# Side-chain substitutions in a minibinder against the endonuclease VapC

The target was the tRNA(fMet)-specific endonuclease VapC, the toxin of a bacterial toxin–antitoxin system. The site was a largely helical surface that combined nonpolar side chains with charged ones. All structures and effects on binding described here were computed, and none was measured.

Target sequence: MNKIYMLDTNICSFIMREQPEALLKHLEQSVLRGHRIVVSAITYSEMRFGATGPKASPRHVQLVDAFCERLDAVLPWDRAAVDATTEIKVALRLAGTPIGPNDTAIAGHAIAACAILVTNNVREFERVPGLVLEDWVR

Starting minibinder, 89 residues: MSESESERSRRELRGAKGFLLFFILLRIDDDDDDDDDDELEARLVRIFRRSRIDPDSAEDLIEAFLYDFRPKNPERARRLFRRALARLR

In the starting model, the binder's second helix lay across the site, setting Phe19, Leu20, Phe22, Phe23 and Leu26 against a target surface that included Ile15, Leu27, Val31, Leu63 and Phe67. Arginines on its second and third helices formed salt bridges with target Glu21 and Glu28. Each candidate was made from, and compared with, the best design so far, termed the baseline.

## 1. p.Phe23Leu

The substitution p.Phe23Leu gave a better predicted binder, which became the baseline. On the second helix, the phenylalanine had touched target Gln19, Pro20, Leu23, Leu24 and Leu27, whereas the leucine reached only Leu24 and Leu27. Binder Leu20 and Arg50 made new contacts with target Leu32, while others disappeared, including the backbone hydrogen bond between binder Gly15 and target Arg70. The smaller side chain may have let the helix settle differently, in a way that outweighed those losses.

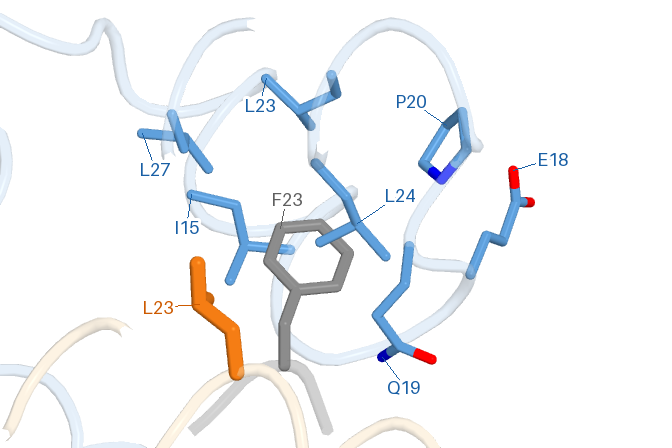
The p.Phe23Leu substitution, with the old side chain in gray, the new one in orange and target residues, including Gln19, Leu24 and Leu27, in blue. Each close-up shows one of several predicted models, with close polar atoms joined by dashes; only those that persist from model to model count as bonds in the text.

## 2. p.Phe22Trp

Enlarging the neighboring ring with p.Phe22Trp was expected to help, and the change was kept. The phenylalanine had rested on target Ala66 and Phe67; the tryptophan spanned Gln62, Leu63, Ala66 and Arg70. Binder Ala16 also gained a main-chain hydrogen bond with target Arg70, although binder Leu23 left target Leu24 and Leu27. The broad indole probably suited this patch because it can cover both nonpolar residues and the aliphatic stems of polar ones.

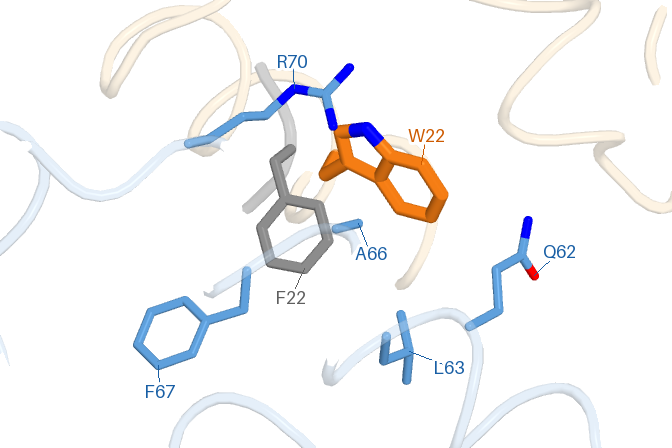
The p.Phe22Trp substitution beside target Gln62, Leu63, Ala66, Phe67 and Arg70.

## 3. p.Arg43Tyr

The candidate carrying p.Arg43Tyr was a far poorer predicted binder and was set aside. In the baseline, this third-helix arginine only grazed target Leu24 and Glu28, and the tyrosine lay against Glu28. Packing alone did not explain so large a decline. A plausible cause was the removal of positive charge near the target glutamates with which the arginine had paired in the starting model.

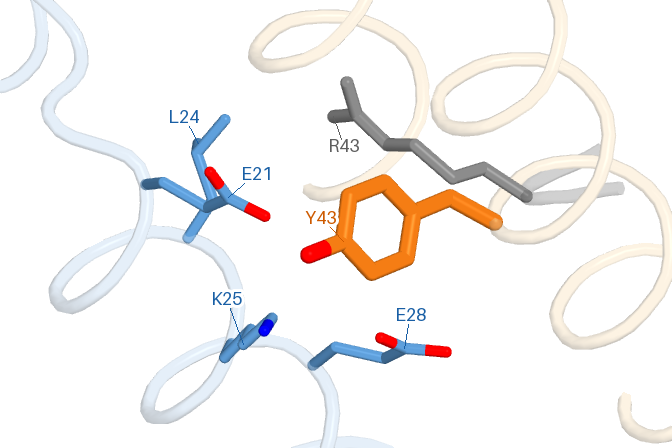
The p.Arg43Tyr substitution with target Glu21, Leu24, Lys25 and Glu28.

## 4. p.Ile47Asp

Introducing p.Ile47Asp was expected to hurt severely, so the baseline stood. The isoleucine, on the third helix, had made only marginal contact with target Leu32. The variant could not be placed reliably on the target, leaving its contacts unknown. A carboxylate might have been unfavorable near target Leu32 and Glu28, or the loss of nonpolar bulk might itself have been responsible.

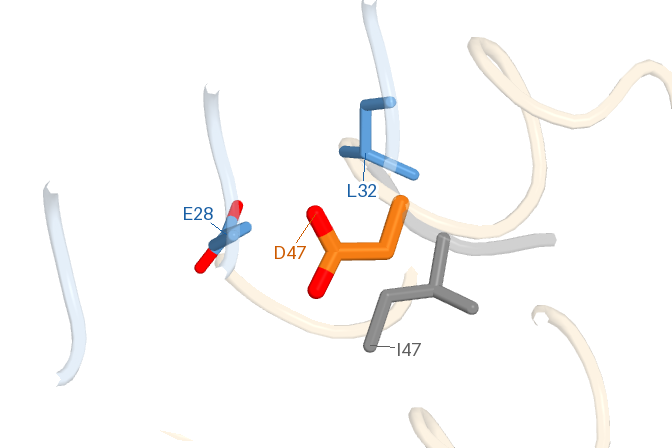
The p.Ile47Asp variant superimposed on the baseline pose, with target Glu28 and Leu32.

## 5. p.Ile47Ala

At the same position, p.Ile47Ala produced a much poorer predicted binder and was also dropped. Again, no dependable model of the complex emerged. Since alanine is uncharged, the acidity of aspartate could not account for both results. Their shared feature was the loss of a branched hydrophobic side chain, which suggested that binder Ile47, despite merely brushing target Leu32, supported the packing of the binder's own helices.

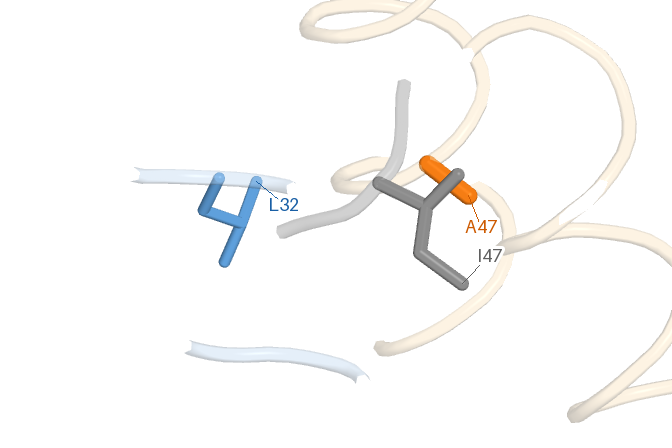
The p.Ile47Ala substitution next to target Leu32.

## 6. p.Arg46Trp

With p.Arg46Trp, the design became a far poorer predicted binder, and the baseline was retained. The arginine had formed a salt bridge from the third helix to target Glu28, whereas the variant's binding arrangement was uncertain. Tryptophan cannot supply that charge pairing, and its rigid ring may also have been hard to accommodate.

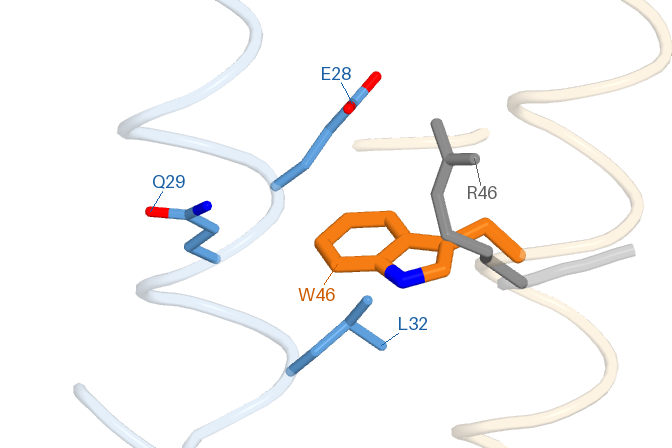
The p.Arg46Trp substitution near target Glu28, Gln29 and Leu32.

## 7. p.Phe19Arg/p.Arg50Trp

The pair p.Phe19Arg/p.Arg50Trp was expected to hurt greatly and was not carried forward. Binder Phe19 had nestled among target Ile15, Leu27, Phe67 and Arg70, while binder Arg50 lay against target Leu32 and hydrogen-bonded to its backbone. No trustworthy placement was found for the variant. Putting a charge into a mostly nonpolar patch and disturbing the hydrogen bond were both possible causes, but their effects could not be separated.

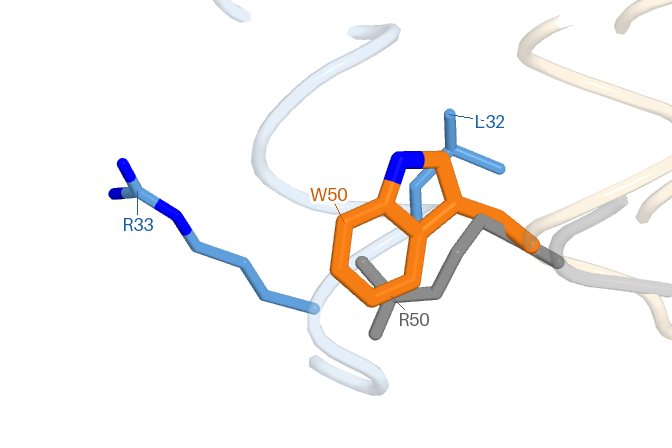
The p.Arg50Trp substitution, with the variant overlaid on the baseline pose, beside target Leu32 and Arg33.

## 8. p.Leu26Arg

The p.Leu26Arg candidate was a better predicted binder and replaced the baseline. The leucine, toward the end of the second helix, had contacted target Leu63. Arginine preserved that contact, hydrogen-bonded to the backbone of target Met16, and both touched and formed a salt bridge with target Glu18. In addition, binder Phe19 reached target Leu63, and binder Leu23 reached target Glu18. Arginine apparently suited this boundary between nonpolar and polar surface, its stem standing in for leucine while its charged tip found new partners.

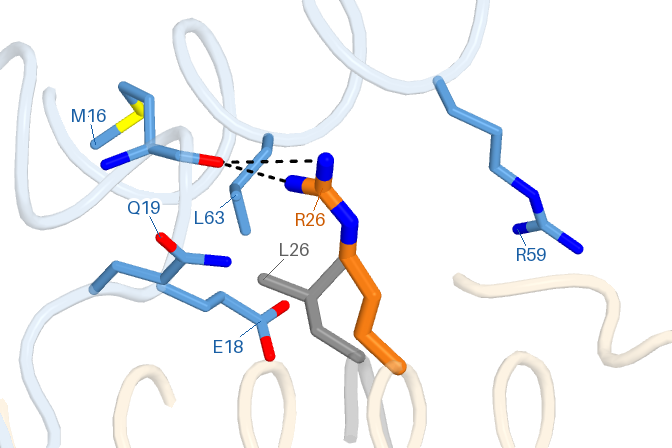
The p.Leu26Arg substitution among target Met16, Glu18, Gln19, Arg59 and Leu63.

## 9. p.Arg43Gln/p.Arg46Tyr

Together, p.Arg43Gln/p.Arg46Tyr made a much poorer predicted binder, and neither was kept. Both binder arginines formed salt bridges with target Glu28 in this baseline, and the variant lacked a credible bound model. Glutamine and tyrosine can donate hydrogen bonds but carry no positive charge. The result agreed with the earlier single substitutions at these positions in suggesting that the charge mattered, although blame could not be divided within the pair.

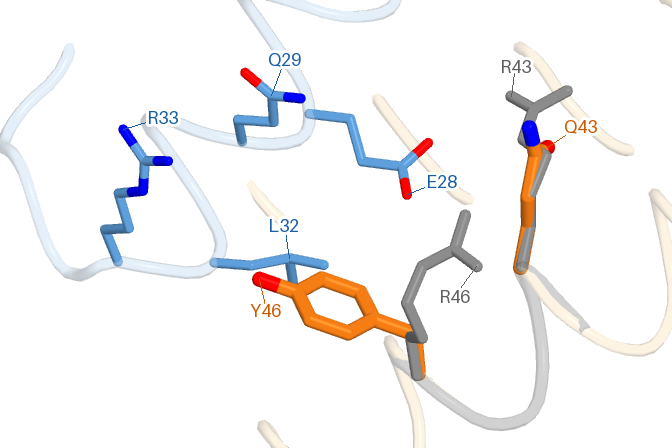
The p.Arg43Gln/p.Arg46Tyr variant laid over the baseline pose, with target Glu28, Gln29, Leu32 and Arg33.

## 10. p.Gly18Gln

Adding a side chain through p.Gly18Gln was expected to hurt, and glycine stayed. Either residue at this second-helix position made only glancing contact with target Arg70. Binder Ala16 gained contacts with target Ile37 and Asp72, but binder Lys17, Phe19 and Trp22 lost theirs with target Leu32, Leu63 and Gln62, respectively. The glutamine may have shifted the helix without contributing an interaction of its own, though the contacts offered no firm explanation.

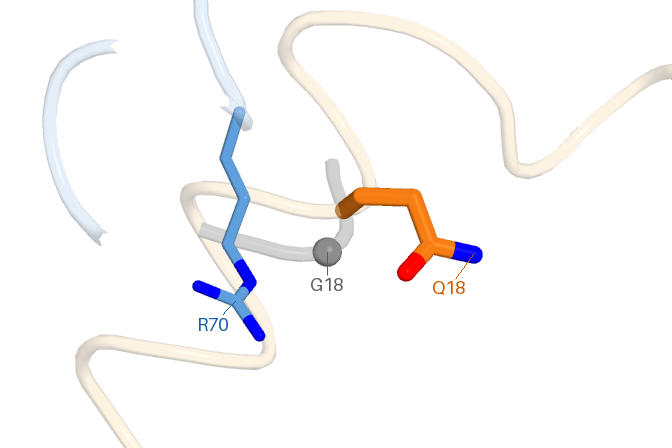
The p.Gly18Gln substitution alongside target Arg70.

## 11. p.Arg27Tyr

The substitution p.Arg27Tyr yielded a far poorer predicted binder and was discarded. From the second helix, the arginine had formed salt bridges with target Glu18 and Glu21; with tyrosine, the binder's position could not be established. A neutral aromatic ring was presumably a poor replacement for a flexible cation at this acidic patch.

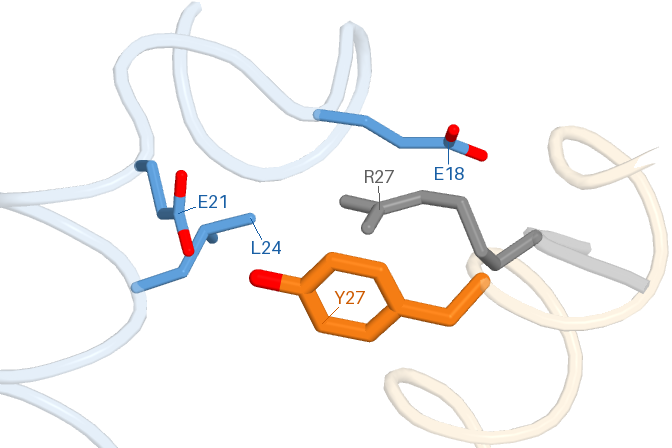
The p.Arg27Tyr substitution with target Glu18, Glu21 and Leu24.

## 12. p.Ser9Val/p.Phe19Leu

The combination p.Ser9Val/p.Phe19Leu was expected to help, and both substitutions entered the baseline. Position 9, on the binder's first helix, had no persistent target contact before or after. At position 19, leucine retained target Phe67 and Arg70 but gave up Ile15, Leu63 and Ala66. Binder Ala16 gained packing with target Ile37 and a backbone hydrogen bond to target Asp72, while binder Trp22 exchanged target Gln62 for Phe67.

A smaller hydrophobic residue may have improved the fit, or valine may have acted within the binder, but neither was tested alone. The same Ala16 contacts had appeared with p.Gly18Gln, so they did not guarantee an improvement.

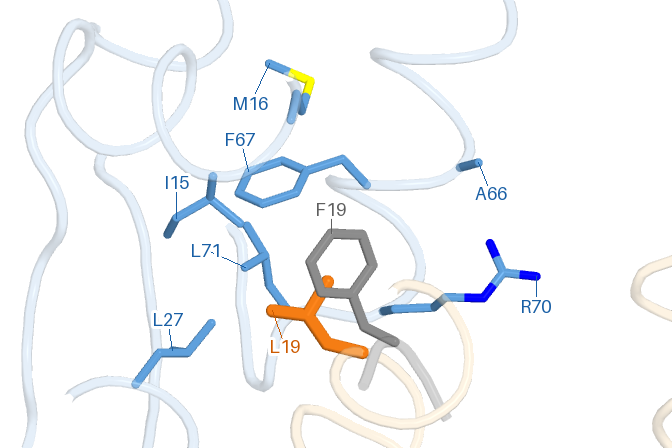
The p.Phe19Leu substitution amid target residues including Ile15, Ala66, Phe67 and Arg70.

## 13. p.Leu20Val

Predicted binding was essentially unchanged by p.Leu20Val, so leucine remained. On the second helix, it had covered target Leu27, Glu28, Val31 and Leu32, of which the shorter valine kept Glu28 and Val31. New packing elsewhere, including binder Leu19 against target Leu27 and binder Arg43 against target Glu28, may have compensated.

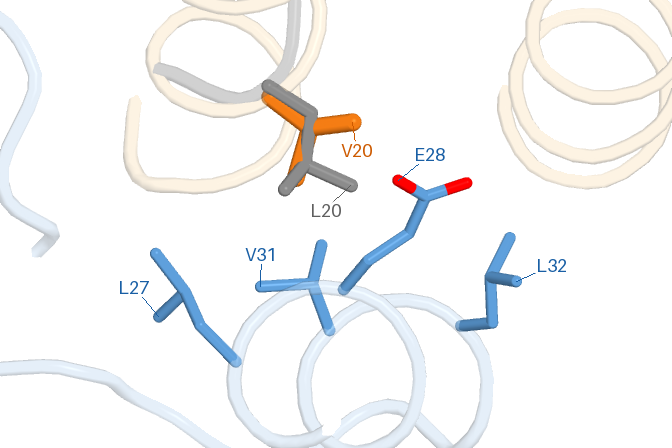
The p.Leu20Val substitution beside target Leu27, Glu28, Val31 and Leu32.

## 14. p.Ala16Ser

The substitution p.Ala16Ser was expected neither to help nor to hurt and was not adopted. At the start of the second helix, serine preserved alanine's packing against target Val31 and Ile37 and its backbone hydrogen bonds with target Arg70 and Asp72. It added a hydrogen bond to Asp72, whose benefit was perhaps offset by the cost of removing water from the hydroxyl group.

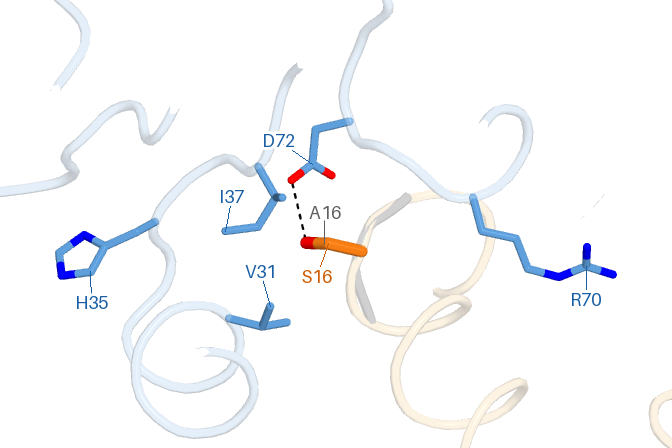
The p.Ala16Ser substitution with target Val31, His35, Ile37, Arg70 and Asp72.

## 15. p.Glu63Gln

The p.Glu63Gln candidate was a comparable predicted binder, leaving the baseline in place. Neither residue at this fourth-helix position engaged the target consistently, which probably explained why removing the charge mattered so little.

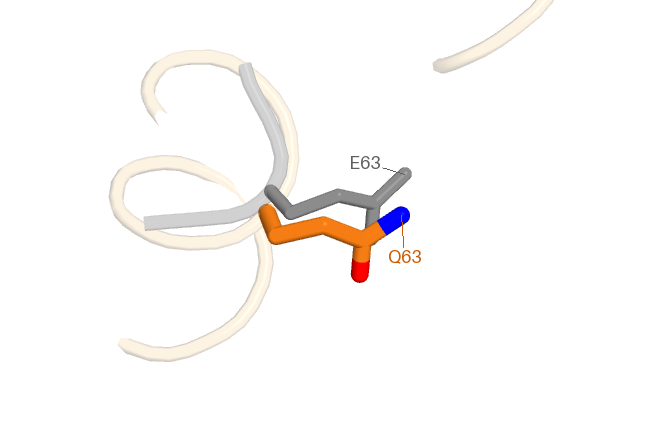
The p.Glu63Gln substitution, with no target residue near enough to be drawn.

## 16. p.Phe69Trp

Introducing p.Phe69Trp made little difference to predicted binding, and phenylalanine was retained. On the fourth helix, it had only skimmed target Arg70, whereas tryptophan rested against that residue; binder Leu19 also reached target Leu27. Unlike the same substitution at binder position 22, the larger ring brought no evident benefit, possibly because it lay at the rim of the interface.

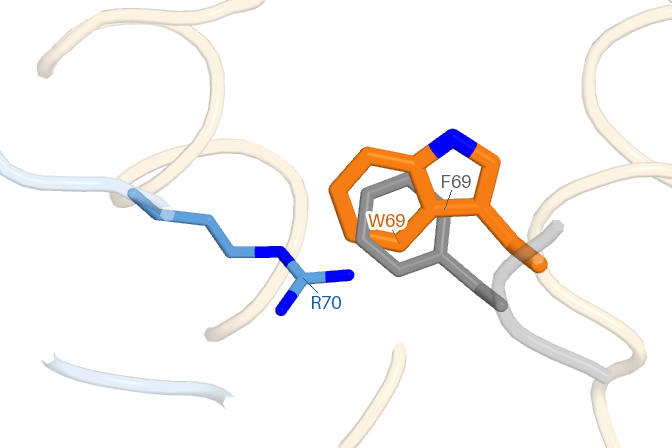
The p.Phe69Trp substitution next to target Arg70.

## The final design and the preferences of the site

The best design was candidate 12, which carried p.Ser9Val/p.Phe19Leu/p.Phe22Trp/p.Phe23Leu/p.Leu26Arg. It was a far better predicted binder than the starting design, and its interface was modelled with confidence.

Final sequence: MSESESERVRRELRGAKGLLLWLILRRIDDDDDDDDDDELEARLVRIFRRSRIDPDSAEDLIEAFLYDFRPKNPERARRLFRRALARLR

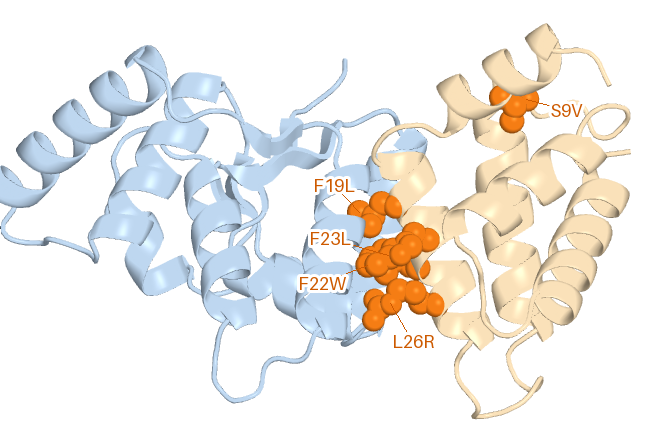
The final complex, with the target in pale blue, the binder in pale orange and side chains that differ from the start as orange spheres.

The predictions favored a nonpolar face on the binder's second helix, with size matched to position. Tryptophan was preferred at position 22, over target Leu63, Ala66, Phe67 and Arg70, and leucine at 23, which finally lay against target Ile15 and Glu18. Leucine also suited binder position 19, although it was tested only alongside Val9. Position 20 accepted leucine or valine, and position 16 accepted a small residue, alanine or serine, whose backbone bonded to the target.

Around this face, the predictions favored arginines: binder Arg26 and Arg27 at the acidic patch of target Glu18 and Glu21, and binder Arg43 and Arg46 opposite target Glu28. Binder Arg50 held the backbone of target Leu32, though its contribution was never isolated. The changes to avoid, by these predictions, were aromatic or other neutral replacements for the salt-bridging arginines, glutamine at binder position 18, arginine at 19 combined with tryptophan at 50, and loss of hydrophobic bulk at 47, even though that residue scarcely met the target.